Biochemist: How does a nanobody grip a surface where nonpolar side chains lie among glutamates and backbone groups that water already satisfies? That is the problem at this site on a cupin domain protein from Oceanobacillus.

The target is: MKLFRFDKEVGTHVSRYESDFWLSRILRTENANLQISCMHLDVDGVIGLHPATVDQLLLIMEGEGMVTGSEQKETKVSKGEGVFWEAGEWHETKSEKGMTAITIEGKGIDPGTFMKERN

The starting nanobody is: ELQLVESGGGLVQAGGSLTVSCAASGRTFSTFIMAWSRQAPGKERELVAGISQQGLIRYADTVKGRFTISRDNAKNTLYLQMNSLKPEDTAMYYCAALEPIDDASFDYKIYWGQGTQVTVSG

Structure prediction before any mutation:
């Protein structure tokens, strides 16, 4: 399990074309088959323990939760953070207060190319 | 057609050790995520341990530090070494193989063995 950041603080300011926003790049892939889903966890919501079928990136959009991977160490994650699990990695996600997350699943996805790692 | 056959179950005293095995045939064993699950009388089937094709391992909290899962892809065999056995480990132990139906984490087919009984007397 690896942790990443995509919040505004790690972003790059963009002013081209009279723009004013912050860009945090997440993922780029060429000709990959991806599945992208939005997960909605209510209060005490759980994504039960199961193995990843392919590489998986979970992006926390709202709220917070606790995640585990192969090291079986519960780790807090919140809005603007990403969680990466390898293909075959058994993982679990819990949220006491609820959260919304985007999942990106695909073979050979590598968020470490763009995303800043969180310790 | 994938077939899974468990063996090595039996009666053991509390504090003892036992190894159960699962022999796979009919399909390529190394392509499956493998797991051991167990079912005690009157209880639901629960995960004991899982192992990926690449050797990534997960244990149930109740067995972590006492049980060891391993796989031998050359012999098409899954193992569970059980140490420091307790009466609460008494259950039917099932071999499971997981095959993705698609890339979604929740959509896979599970192939089950017939089980091997482990009984721990106190």
């Amino acid at each position: 399990m690896k942790l990443f950041r995509f919040d505004k603080e790690v972003g790059t300011h963009v002013s081209r074309y009279e723009s004013d926003f912050w860009l945090s790049r997440i993922l780029r892939t060429e000709n990959a088959n991806l599945q992208i889903s939005c997960m909605h966890l209510d209060v005490d919501g759980v994504i039960g323990l199961h193995p990843a079928t392919v590489d998986q990136l979970l992006l926390i959009m709202e709220g917070e939760g606790m995640v585990t991977g192969s090291e079986q160490k519960e780790t807090k994650v919140s809005k603007g953070e990403g969680v990466f699990w390898e293909a075959g990695e058994w993982h679990e996600t819990k949220s006491e207060k609820g959260m919304t997350a985007i999942t990106i699943e695909g073979k050979g996805i590598d968020p470490g190319t763009f995303m800043k790692e969180r310790n | 057609e994938l077939q899974l056959v468990e063996s090595g179950g039996g009666l053991v005293q509390a504090g003892g050790s036992l190894t159960v095995s699962c022999a796979a045939s009919g399909r390529t064993f190394s392509t499956f995520i493998m797991a051991w699950s167990r079912q005690a009388p009157g209880k639901e089937r629960e995960l004991v341990a899982g192992i990926s094709q690449q050797g990534l391992i997960r244990y149930a909290d109740t067995v972590k530090g006492r049980f060891t899962i391993s796989r031998d892809n050359a012999k098409n065999t899954l193992y569970l070494q059980m140490n420091s056995l307790k009466p609460e480990d008494t259950a039917m132990y099932y071999c499971a193989a997981l095959e993705p139906i698609d890339d979604a984490s929740f959509d896979y087919k599970i192939y089950w063995g017939q089980g091997t009984q482990v009984t721990v007397s106190g």

Structural biologist: It has to cover nonpolar surface while replacing the hydrogen bonds lost with that water. All the structures and outcomes here are computed, not measured, and may be mistaken.

Biochemist: Each step changes the best design so far, the parent. What do L56A and S105Y do to binding strength?

Structural biologist: Predicted binding falls sharply, so the parent stays. Binder L56 in CDR2 rests against target E86 and E89, while binder S105 in CDR3 hydrogen-bonds to target Q56 and E105. The variant cannot be placed reliably. Alanine may cover too little or tyrosine may crowd a polar site, but their effects cannot be separated.

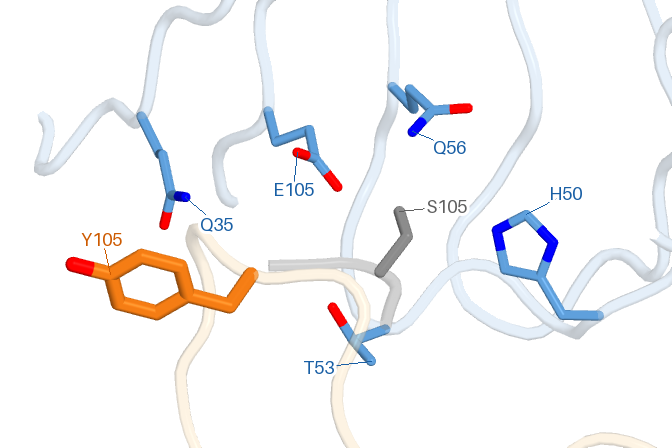
S105Y is laid onto the parent's pose near target Q56 and E105, with the old side chain gray, the new one orange and target residues blue. Only one of the repeated predictions is pictured each time, with dashes for its possible hydrogen bonds; only those that persist from model to model count as bonds in the text.

Biochemist: Do D103I and A104S reduce affinity?

Structural biologist: No, modelled affinity is about the same, and neither is kept. In CDR3, isoleucine preserves the backbone hydrogen bond to target T53 and lies against target L34 and Q35 instead of V54. Binder residue 104 only grazes the surface either way. Binder S105 gains a bond to target T53's backbone and binder F106 reaches target M39, without evident benefit.

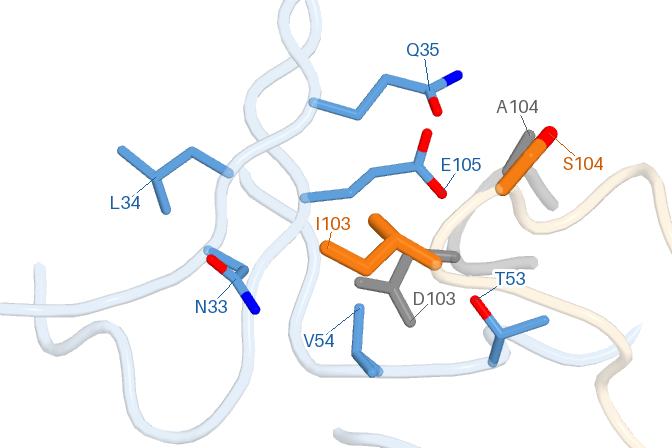
D103I and A104S are shown with target L34, Q35, T53 and V54.

Biochemist: Are L98Y and D103L expected to increase affinity?

Structural biologist: Yes, an increase is expected, and both enter the parent. In CDR3, L98 touches target P51, whereas Y98 also reaches target W90, plausibly because its broad ring can span both. Binder L103 meets target N33, giving up aspartate's contacts with target T53 and V54. Shedding a negative charge near an acidic surface might also help, so neither change gets sole credit.

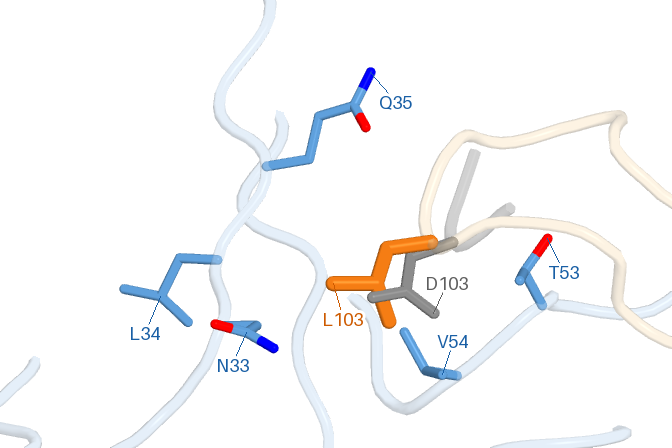
D103L is shown beside target N33, T53 and V54.

Biochemist: With L103I, is binding stronger or weaker?

Structural biologist: Neither; it is predicted to be about equal, so leucine stays. Isoleucine keeps target N33, adds target L34, Q35, V54 and E105, and bonds through its backbone to target T53. Binder Y108 also gains a hydrogen bond to target P51's backbone. Why these extra contacts bring no gain is unclear.

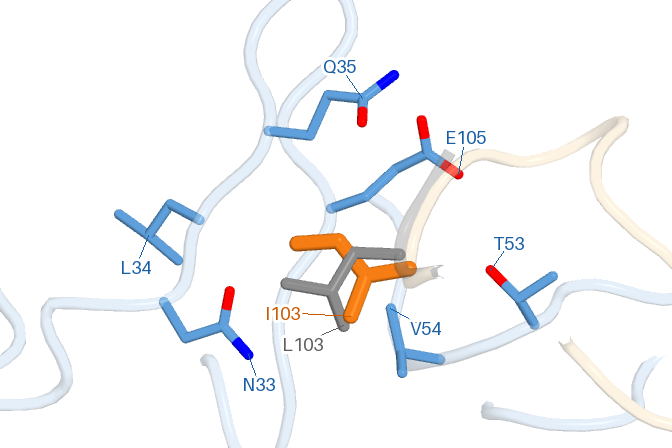
L103I is shown among target N33, L34, Q35, V54 and E105.

Biochemist: Does I57T leave binding unchanged?

Structural biologist: No, computed binding goes up, and threonine is carried forward. Binder I57 in CDR2 only brushes target S70, while T57 makes a backbone hydrogen bond to it. Binder Y108 also bonds to target P51's backbone. Since threonine's bond does not use its hydroxyl, the smaller, more polar side chain may help by letting the main chain settle closer.

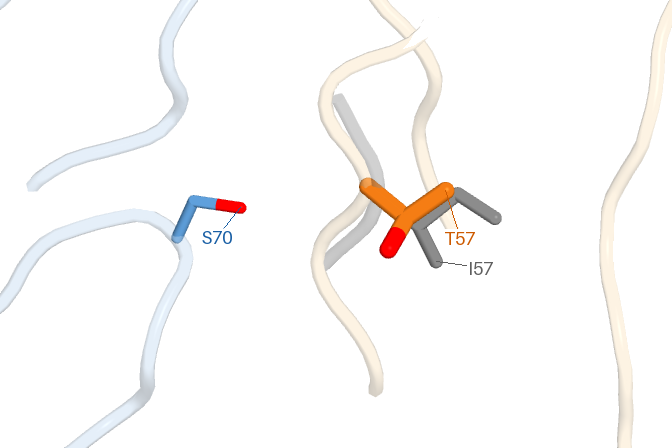
I57T is shown next to target S70.

Biochemist: What is the impact of F32I with T57I?

Structural biologist: Predicted binding strength decreases, and both are dropped. Binder residue 32 in CDR1 has no lasting target contact in either form. Restoring I57 removes the backbone bond to target S70, reversing the previous step, which makes it the likelier cause.

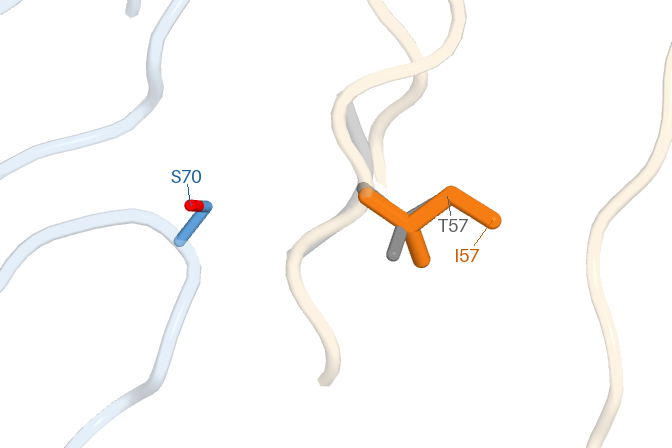
T57I is shown beside target S70.

Biochemist: Do S52T and S105K lower affinity?

Structural biologist: Yes, modelled affinity drops greatly, and the parent stands. Binder S52 in CDR2 sits against target G88, and binder S105 bonds to target E105 through both side chain and backbone. No trustworthy arrangement emerges for the variant. Lysine might seem a natural partner for glutamate, but either serine may occupy a space too tight for its replacement.

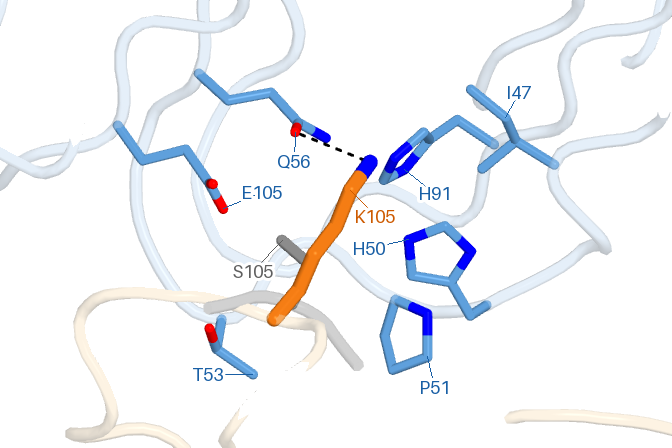
S105K is shown with target H50, Q56 and E105.

Biochemist: Should we expect higher affinity from Q54K and D102G?

Structural biologist: Yes, a rise is expected, and both are kept. Neither original residue holds a steady contact. Now K54 in CDR2 skims target E86, and G102 in CDR3 skims target T53. Binder A104 gains contact with target Q35 and a backbone bond to target T53, although binder F106 leaves target M39 and binder Y108 loses its bond to target P51. A more positive charge may suit this acidic site, and glycine may let the loop resettle, but neither effect is isolated.

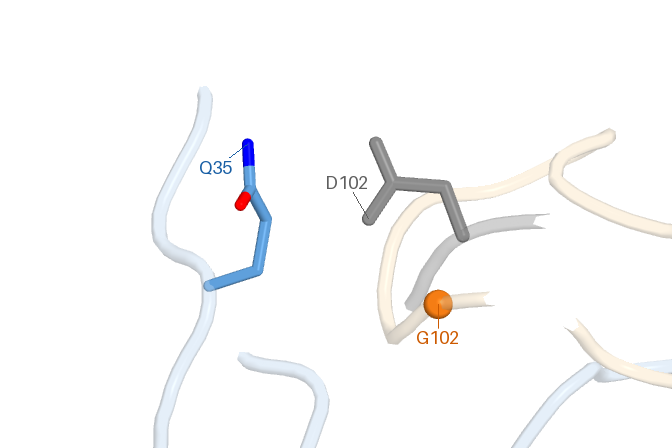
D102G is shown with target Q35.

Biochemist: Which word fits Q53T with L103N: stronger or weaker?

Structural biologist: Weaker, by prediction, so neither is adopted. In CDR2, binder residue 53 loses its faint touch on target A87 and G88. In this parent, L103 lies across target N33, L34, Q35 and V54. Asparagine keeps the backbone bond to target T53 and adds a bond to target N33's backbone, but packs only against target V54. Lost packing may matter, though extra packing here did not help earlier, and Q53T could be responsible.

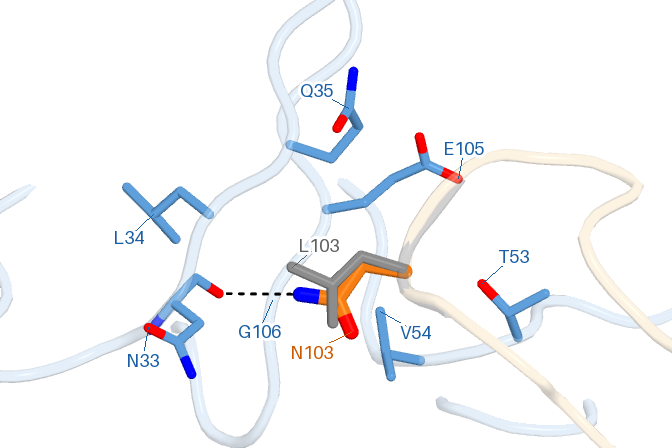
L103N is shown among target N33, L34, Q35, T53 and V54.

Biochemist: Is binding the same with S52N alone?

Structural biologist: No, computed binding goes down steeply, and serine stays. Asparagine still touches target G88 and even hydrogen-bonds to its backbone, while binder S105 gains target H50. But binder I33 loses target G88, binder L56 loses target E86, and binder T57 loses its bond to target S70. The larger side chain seems to make its own bond at the cost of displacing its neighbours.

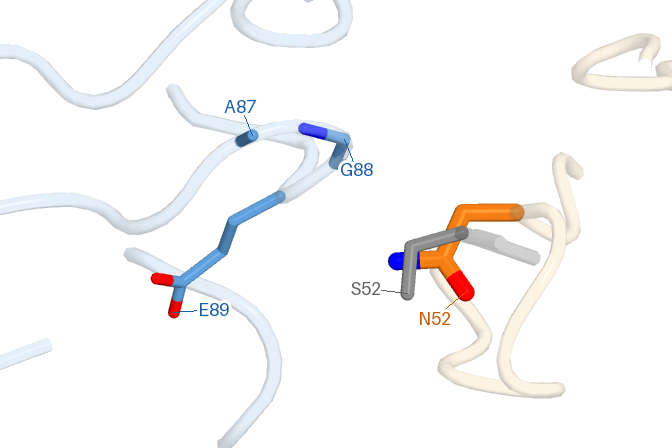
S52N is shown against target A87, G88 and E89.

Biochemist: How does F32Y affect binding strength?

Structural biologist: It is essentially unaffected in the prediction, and the parent keeps phenylalanine. Neither ring at this CDR1 position steadily engages the target, so the added hydroxyl presumably finds no partner there.

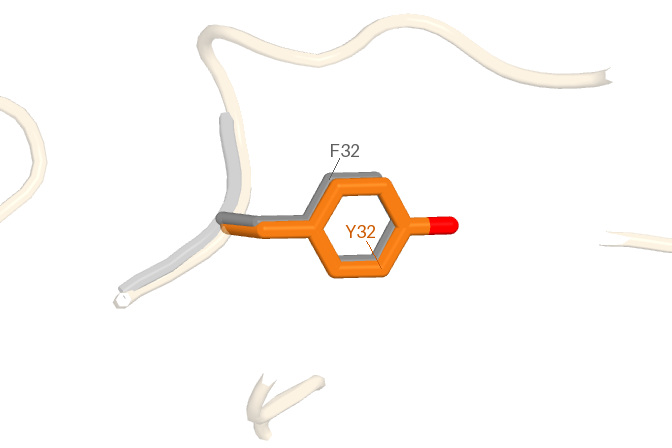
F32Y is shown with no target residue close enough to draw.

Biochemist: Do T57E and A104L reduce affinity?

Structural biologist: Yes, predicted affinity falls, so both are discarded. Binder E57 loses the backbone bond to target S70. Binder L104 still touches target Q35 but loses alanine's backbone bond to target T53. Either larger side chain may pull its main chain out of position, and the added negative charge may be unwelcome.

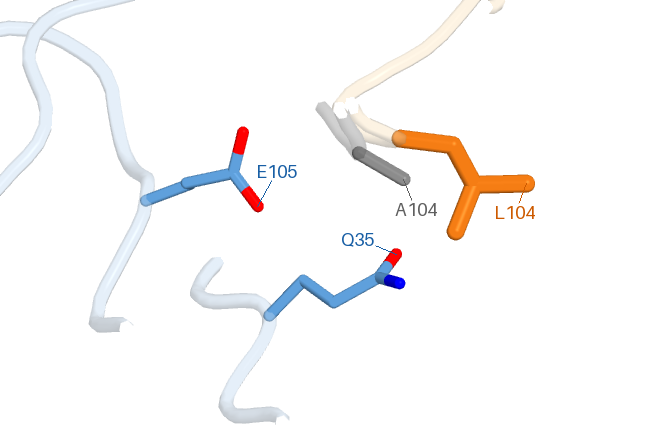
A104L is shown near target Q35 and E105.

Biochemist: Are I33M and R58I expected to raise affinity?

Structural biologist: No, a decrease is expected, and the parent remains. In CDR1, methionine keeps target P51 and G88 but loses target W90. In CDR2, R58 lies along target L49, Q72 and W90 while hydrogen-bonding to target T68 and the backbones of target G69 and W90. Isoleucine retains that packing but cannot supply those bonds. Binder T57's bond to target S70 goes too. Either change could contribute.

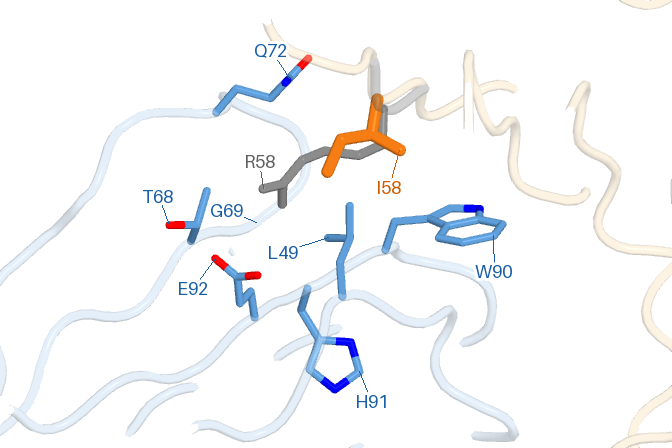
R58I is shown with target L49, T68, G69, Q72 and W90.

Biochemist: Stronger or weaker for S52N with Y59N?

Structural biologist: Much weaker, as modelled, and neither is retained. Binder residue 59 in CDR2 keeps its backbone bond to target Q72. Binder N52 again bonds to target G88, while binder I33 loses that glycine and binder L56 loses target E86 and E89. Binder D61 also approaches the like charge of target E92. New bonds from binder Y108 to the backbones of target P51 and A52 do not compensate. Given its effect alone, S52N probably suffices to explain this.

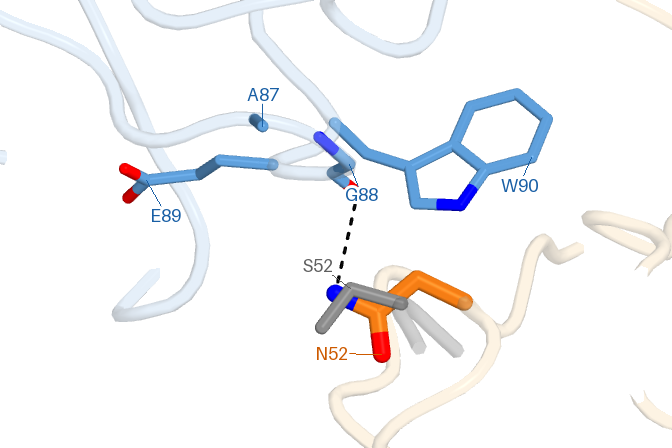
S52N is shown near target A87, G88, E89 and W90.

Biochemist: Does I51V leave binding unchanged?

Structural biologist: Yes, predicted binding is about level, and isoleucine stays. Both side chains at this CDR2 position only graze target W90, so trimming a methyl group probably matters little. Binder A104 loses contact with target Q35 at no apparent cost.

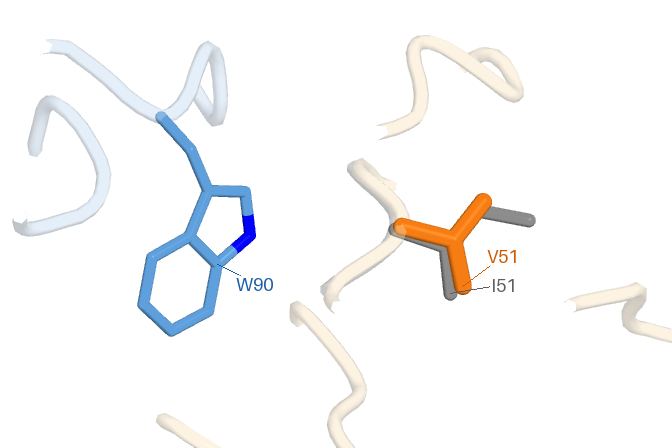
I51V is shown beside target W90.

Biochemist: What does R58H do to binding strength?

Structural biologist: Computed binding strength decreases, so arginine is kept. Histidine still lies against target L49, Q72 and W90 but makes none of arginine's hydrogen bonds. Binder L47 also loses target L49, binder T57 its bond to target S70, and binder A104 its contact with target Q35. As with isoleucine, packing alone seems insufficient without arginine's reach and donor groups.

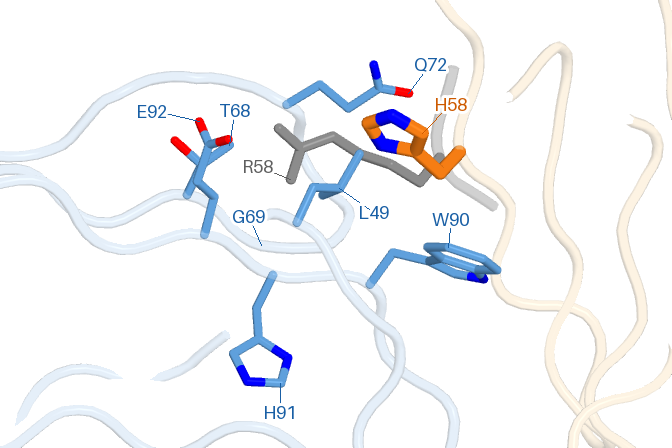
R58H is shown among target L49, T68, G69, Q72 and W90.

Biochemist: Which design comes out best overall?

Structural biologist: The one carrying Q54K, I57T, L98Y, D102G and D103L. It is predicted to bind far better than the start, with a confidently modelled interface.

Its sequence is: ELQLVESGGGLVQAGGSLTVSCAASGRTFSTFIMAWSRQAPGKERELVAGISQKGLTRYADTVKGRFTISRDNAKNTLYLQMNSLKPEDTAMYYCAAYEPIGLASFDYKIYWGQGTQVTVSG

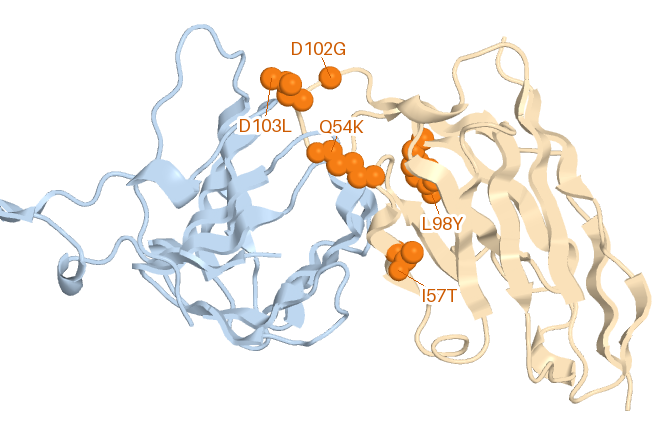
The final complex shows the target in pale blue, the binder in pale orange and the side chains that differ from the start as orange spheres.

Biochemist: So what does this target want from a binder?

Structural biologist: The predictions favor nonpolar and aromatic cover over target P51 and W90, from binder I33 and Y98, with binder L47 on target L49 and binder F106 on target I47 and H50. They favor arginine at binder 58, which both packs and hydrogen-bonds, and a small serine at binder 52 against target G88. Compact binder T57 and A104 go with backbone bonds to target S70 and T53, and leucine or isoleucine serves about equally at binder 103. Binder K54, G102 and S105 also look favorable, though only on the evidence of paired changes.

They argue against enlarging binder 52 or shortening binder 58 and, less certainly, against bulk at binder 104 and 105 or added negative charge. Above all, they disfavor a new hydrogen bond that costs the contacts around it.